# Editing a minibinder against a DNA repair methyltransferase

The starting design is a 70-residue minibinder with three helices, resting its first and third against the methylated-DNA--[protein]-cysteine S-methyltransferase from Burkholderiales. All structures and outcomes here come from computation, not from an assay.

Target sequence: MIWLHGFDTALGRCGIAWNERGVCGSQLPEATPNLSRDRLRQRFPAGRETDQLPPVIAAAVRAVQRLLSGQLNDDQELLAIVLDDSALPEFQRQVLAQTRLIPLGQTLSYGELAAQLGQPGAARAVGQAEGHNPFAPIVPCHRVLARGSAAGGFSAHGGLHTKLALLRLEARATADRPGRQAELPF

Starting design: MKELLKGLTPEQAGAKLNVLFIEIPVKLKTKKARKRLRKIAKRIYKKYGVKDPDEHVDEWEGDVAWYENH

The predicted pose of the binder on its target:
Amino acid sequence: MIWLHGFDTALGRCGIAWNERGVCGSQLPEATPNLSRDRLRQRFPAGRETDQLPPVIAAAVRAVQRLLSGQLNDDQELLAIVLDDSALPEFQRQVLAQTRLIPLGQTLSYGELAAQLGQPGAARAVGQAEGHNPFAPIVPCHRVLARGSAAGGFSAHGGLHTKLALLRLEARATADRPGRQAELPF
Amino acid sequence: MKELLKGLTPEQAGAKLNVLFIEIPVKLKTKKARKRLRKIAKRIYKKYGVKDPDEHVDEWEGDVAWYENH
């Protein structure tokens, strides 16, 4: 049985899906709340919508809400969320596990992540795994960028608006922490 | 393109091109047009002295995949 829940955040209406093993999906907002609900139902056509959340799912919803409001200073609440990634190919599971280790306020390039996995030159395959991440933003795929993008001064054009907003929120939330990455140009 | 990159170092040019090449593919509807864009992008990276053109193309395709699925 898969349960579904839509919830509001500072960036719009998100969605979460869970089963008896854990969170099996989450999503960033679509352009409207109705589109967000429609996408969640399309991803999980057998899912049952509910407002009755198990305590661990309520905590996951709060962690995402706090992340998107710039209220988290670290990833402890997000890392506590149990994910069901059993349906994912092995390489994608490795990519997402490594992505989950990128600290809030920091970024890697797709090529750098590939090298961390022992597969230098696999940047394109990493990008495909990140693009099909079923757990955004709990697994923070927005923290993986094309090489050089931070130095080049991202412009906030339509399709990447949410990614840039998340990176800006995280950069502001961690601006005074030791070991933070150099200030992002956006 | 030439005016957008005027006076930039190869590193600066690469970063600007990465941003530009993320925006263009999301407007293209066919595999043929995207394949042509990849070839054009590699030639442009080489023209401006950007190292590893194939890797840059692979990198920005990751951000395109993000946009298409989020």

On helix 3, binder Glu59 hydrogen-bonds to the target backbone at Tyr110, Gly111 and Arg147. Binder Asp63 bonds to target Tyr110, Ala146 and Lys163, while binder Trp66 lies against a patch including target Leu28, Cys141 and His142. Helix 1 runs past target Gly148, Phe154 and His157.

Each mutant is made by editing the current lead, the best binder so far.

## Asparagine 18 to aspartate, glutamate 55 to glycine

Following these edits, how does the binder compare with the starting design?

Prediction: It binds worse. Binder Asn18 on helix 1 normally hydrogen-bonds to the backbone of target Arg147, and Glu55 on helix 3 forms a salt bridge with that arginine. The mutant cannot be placed reliably. Losing the bridge may matter, as may glycine's tendency to loosen helices. Neither edit is kept.

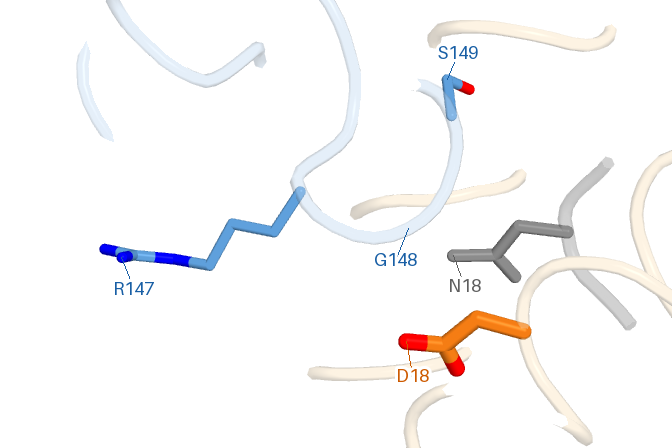
Binder asparagine 18 to aspartate near target Arg147, Gly148 and Ser149, with the old side chain gray, the new one orange and target residues blue. The close-ups each come from a single predicted structure, whose polar contacts are dashed; the text follows the consensus of the predictions, so the two can differ.

## Isoleucine 22 to valine, histidine 56 to serine

Does binding go down after these edits?

Prediction: No, it stays about level. On helix 1, Val22 rests against target Leu160, which isoleucine only grazes. On helix 3, Ser56 gives up histidine's hydrogen bond and packing with target Arg147, while binder Glu59 gains a salt bridge to that arginine. Gains and losses may cancel, and the starting design remains the current lead.

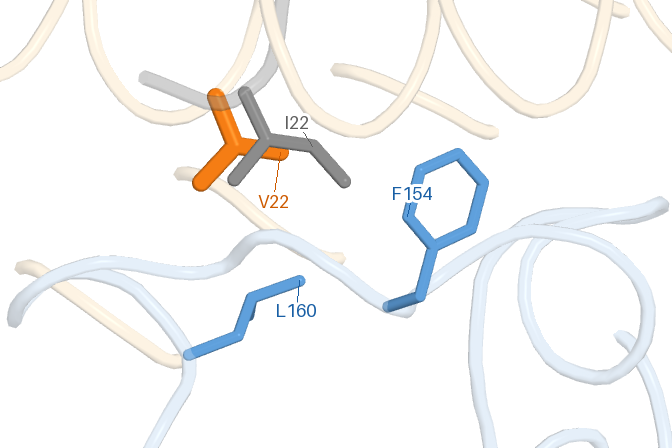
Binder isoleucine 22 to valine, beside target Phe154 and Leu160.

## Aspartate 52 to glutamate, glutamate 59 to phenylalanine, aspartate 63 to glutamine

What is the net effect on binding?

Prediction: A large loss. In the current lead, loop residue Asp52 pairs with target Arg147, while binder Glu59 and Asp63 hold the target backbone. Phenylalanine's ring cannot replace those hydrogen bonds, and glutamine lacks the charge to pair with target Lys163. Either could explain why no dependable binding arrangement emerges. The edits are dropped.

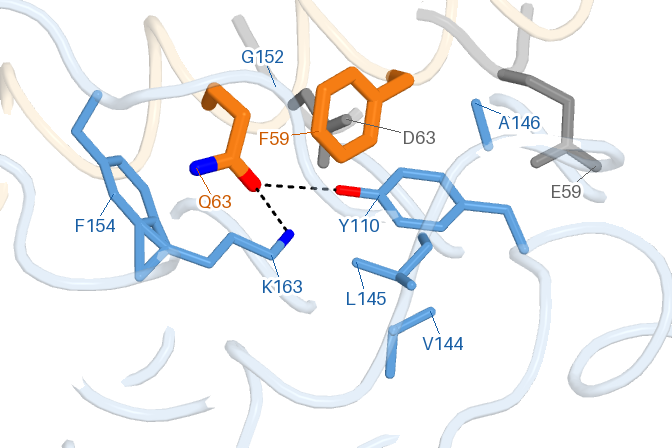
Binder glutamate 59 to phenylalanine and aspartate 63 to glutamine, with target Tyr110, Ala146 and Lys163.

## Alanine 15 to tyrosine, tryptophan 60 to methionine, asparagine 69 to glutamine

Does this mutant outperform the current lead?

Prediction: No, it underperforms. Before editing, binder Ala15 sits against target Gly148, binder Trp60 brushes target Ala146, and binder Asn69 meets target Gly131. Tyrosine may be too bulky for alanine's place on helix 1, but the mutant's position is uncertain and no single edit can be blamed. None is kept.

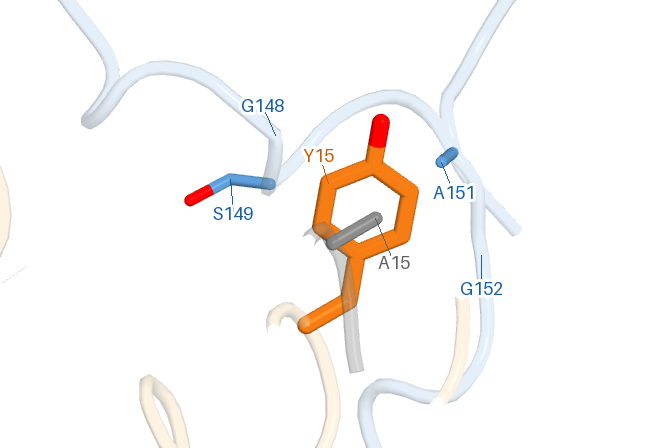
Binder alanine 15 to tyrosine, near target Gly148, Ser149 and Ala151.

## Glutamate 23 to aspartate, aspartate 63 to glutamate, tyrosine 67 to histidine

Is this mutant at least as good as the current lead?

Prediction: Yes, it roughly matches it. Binder Glu63 keeps the bonds to target Ala146 and Lys163 but loses the hydrogen bonds to Tyr110. The shorter binder Asp23 lets go of target His157, while binder His67 reaches target Leu160 as well as Gly159. A longer acid seems tolerable at position 63 in this company, but the current lead stays.

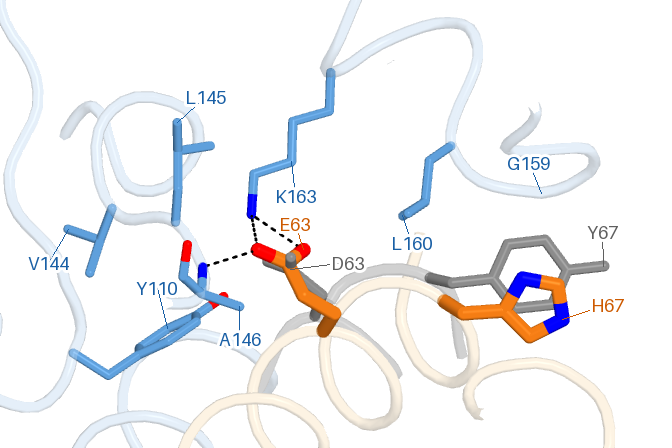
Binder aspartate 63 to glutamate and tyrosine 67 to histidine, with target Tyr110, Ala146, Leu160 and Lys163.

## Aspartate 52 to glutamate, glutamate 59 to leucine

What is the verdict on this pair?

Prediction: Unfavourable, with far weaker binding. The mutant finds no convincing fit even with binder Asp63 intact. Position 52 keeps the charge that pairs with target Arg147, so suspicion falls mainly on binder Leu59, whose side chain cannot hydrogen-bond to the target backbone. The longer loop residue could also contribute. Both edits are discarded.

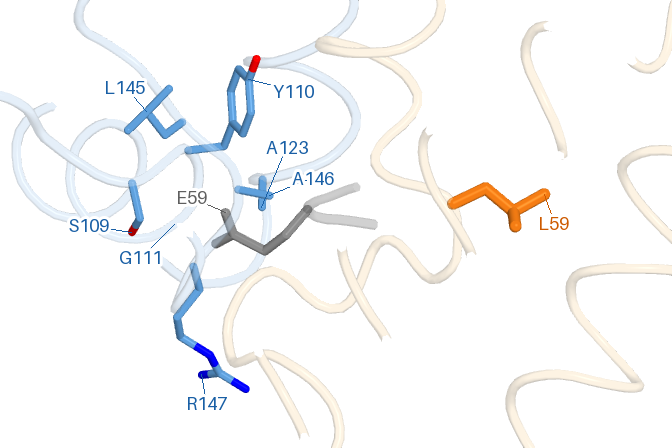
Binder glutamate 59 to leucine, laid onto the earlier design's pose, near target Tyr110, Gly111 and Arg147.

## Lysine 51, glutamate 59 and aspartate 63, each to tyrosine

With three new tyrosines, how does the binder compare with the current lead?

Prediction: It binds far worse. Loop residue Lys51 only skims target Arg147, whereas the two acids supply a hydrogen-bond network and the salt bridge to target Lys163. Large neutral rings probably cannot stand in for them, though the mutant's placement is too doubtful to show this. The starting design stays.

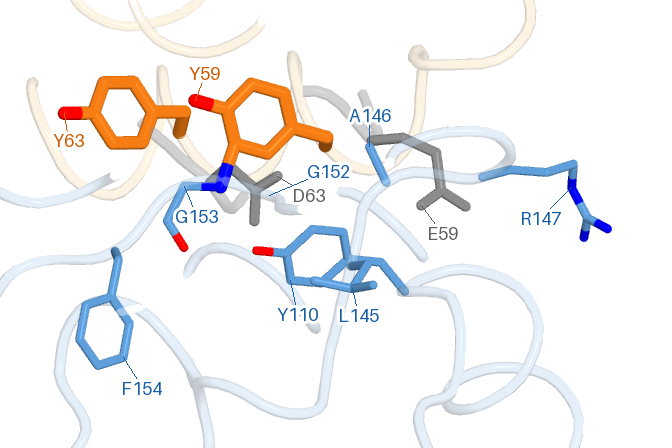
Binder glutamate 59 to tyrosine and aspartate 63 to tyrosine, with target Tyr110, Ala146 and Arg147.

## Arginine 38 to isoleucine, glutamate 61 to aspartate

Does binding drop with these two edits?

Prediction: Yes, it goes down. Binder Arg38 on helix 2 sits near the like charge of target Arg124, which forms a salt bridge with binder Glu61. Removing the repulsion might help, but the shorter aspartate may miss the bridge, or Arg38 may support the binder's fold. No trustworthy complex settles the matter, and the edits are dropped.

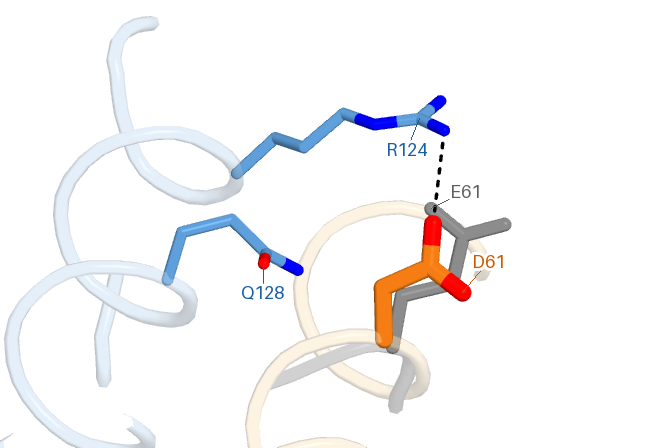
Binder glutamate 61 to aspartate, beside target Arg124 and Gln128.

## Alanine 15 to aspartate, alanine 65 to asparagine

What do these edits do to binding on balance?

Prediction: They bring a net gain. Binder Asp15 stays against target Gly148 and adds a salt bridge to Arg147. That arginine also gains binder Glu11 as a partner and loses its bridge to binder Glu55. On helix 3, Asn65 makes only glancing contact, as alanine does, so the new acid is the likelier cause. This mutant becomes the current lead.

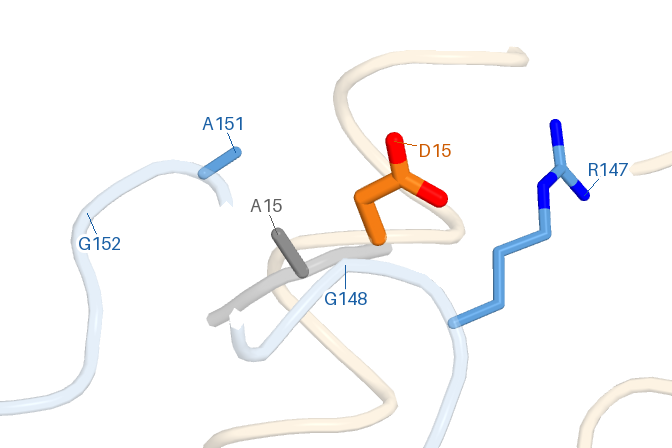
Binder alanine 15 to aspartate, with target Arg147, Gly148 and Ala151.

## Leucine 20 to isoleucine, isoleucine 22 to valine, tryptophan 60 to tyrosine

Does this combination outperform the current lead?

Prediction: Yes, it binds better. Binder position 20 has no lasting target contact either way, Val22 shifts its light touch from target Ala146 and Ser149 to Leu160, and binder Tyr60 grazes target Ala146 as tryptophan does. Binder Glu11 and Glu61 even lose their salt bridges. The contacts do not explain the gain, but all three edits carry forward.

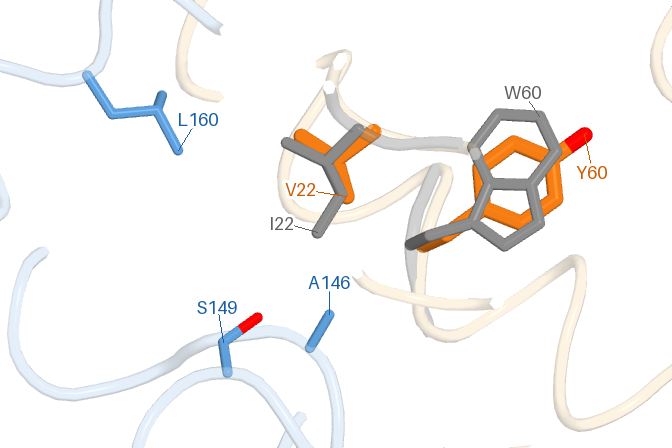
Binder isoleucine 22 to valine and tryptophan 60 to tyrosine, near target Ala146, Ser149 and Leu160.

## Asparagine 18 to glutamate, proline 25 to serine, asparagine 65 to valine

If the current lead sets the bar, does this mutant clear it?

Prediction: Yes, and surpasses it. Binder Glu18 keeps the hydrogen bond to target Arg147's backbone and adds one to Gly148's, perhaps through a reach that asparagine and aspartate lack. Binder Val65 settles against target Gln128. Binder Ser25 makes no steady contact, though removing proline may regularize helix 1. Contacts with target His142 and Arg39 are lost, yet the edits succeed together and are kept.

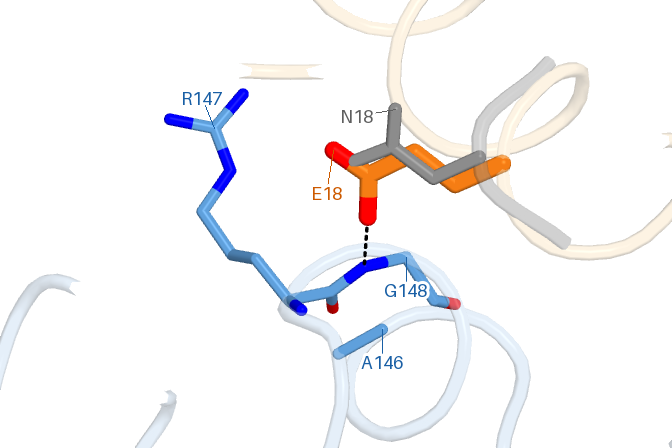
Binder asparagine 18 to glutamate, with target Ala146, Arg147 and Gly148.

## Valine 22 to methionine

What is the verdict on this single edit?

Prediction: Favourable, as binding improves. Where valine scarcely reaches target Leu160, the longer, flexible methionine nestles against it, probably burying more nonpolar surface. Binder Asp63 and Val65 also gain packing against target Tyr110 and Gly131, respectively. This mutant becomes the current lead.

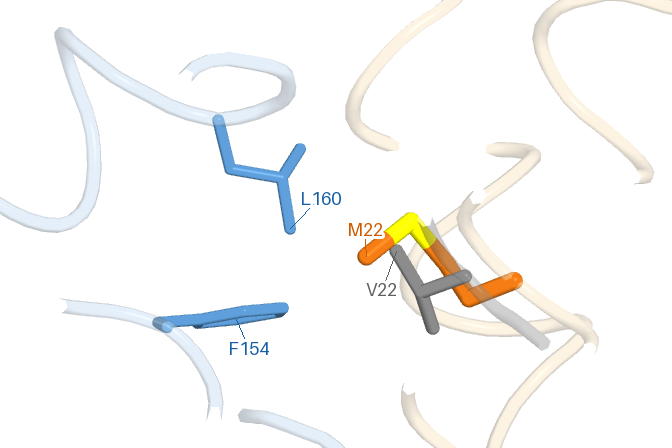
Binder valine 22 to methionine, beside target Phe154 and Leu160.

## Glutamate 18 to methionine, aspartate 63 to tyrosine, asparagine 69 to arginine

How does this mutant compare with the current lead?

Prediction: It binds far worse. The edits remove binder Glu18, which bonds to the target backbone, and Asp63, which links target Tyr110, Ala146, Ser149 and Lys163. They also put a positive charge near target Arg39. All could hurt, and no reliable complex emerges to separate them. None is kept.

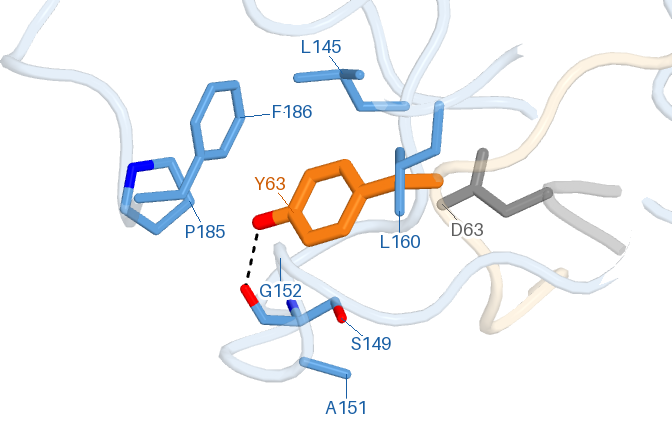
Binder aspartate 63 to tyrosine, near target Leu145, Ser149 and Leu160.

## Histidine 56 to glutamate

Does binding fall after this edit?

Prediction: Yes, it falls steeply. Binder His56 now only brushes target Arg147, so an acid might seem welcome, yet the mutant has no clear docking position. Serine is tolerated here in an earlier mutant, which suggests trouble from the added charge, perhaps repulsion from binder acids such as Glu59. The edit is discarded.

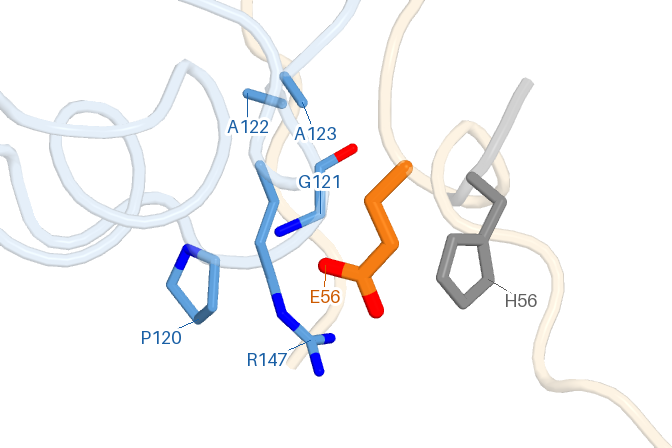
Binder histidine 56 to glutamate, laid onto the earlier design's pose, near target Gly121, Ala123 and Arg147.

## Aspartate 15 to valine, arginine 38 to tyrosine, tyrosine 60 to histidine

What is the net effect of these three edits?

Prediction: A large loss in binding. Valine cannot keep binder Asp15's salt bridge to target Arg147, a plausible cause. The edits at binder positions 38, near target Arg124, and 60, near target Ala146, may contribute, and the mutant's placement is unresolved. The current lead stands.

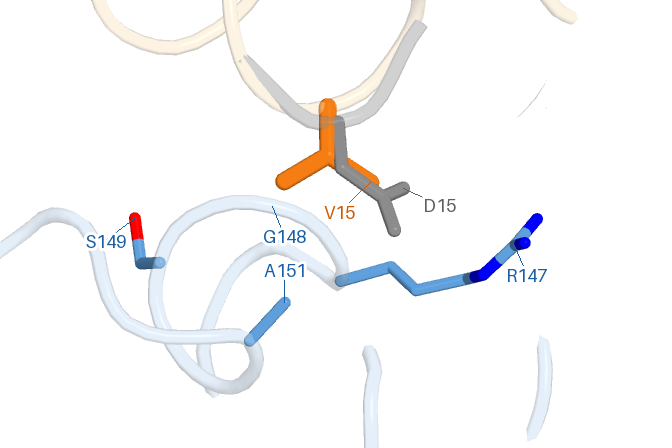
Binder aspartate 15 to valine, laid onto the earlier design's pose, with target Arg147, Gly148 and Ala151.

## What does this target want from a binder?

The best design overall is the valine 22 to methionine mutant, with a confidently modelled interface and far better predicted binding than the start.

Final design: MKELLKGLTPEQAGDKLEVIFMEISVKLKTKKARKRLRKIAKRIYKKYGVKDPDEHVDEYEGDVVWYENH

It carries Asp15, Glu18, Ile20, Met22, Ser25, Tyr60 and Val65.

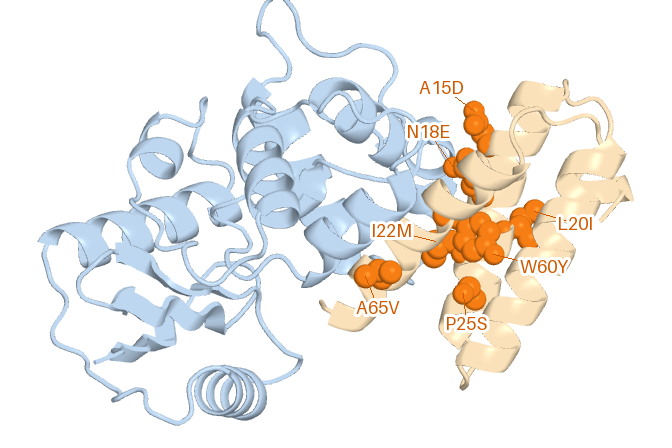
The final complex, with the target pale blue, the binder pale orange and side chains that differ from the start as orange spheres.

The predictions favor acids at binder positions 59 and 63, bonding to the target around Tyr110, Ala146 and Lys163, although neither is edited alone. Binder Trp66, never varied, supplies broad packing nearby. They also favor designs with aspartate at 15 facing target Arg147, glutamate at 18 reaching the adjoining backbone, and valine at 65 against target Gln128. The one isolated gain comes from a long nonpolar side chain at 22, meeting target Leu160.

The predictions disfavor neutral replacements for binder Glu59 and Asp63 and, less certainly, tyrosine or valine at 15. They also weigh against glutamate at 56: an acid near target Arg147 appears useful only when suitably placed.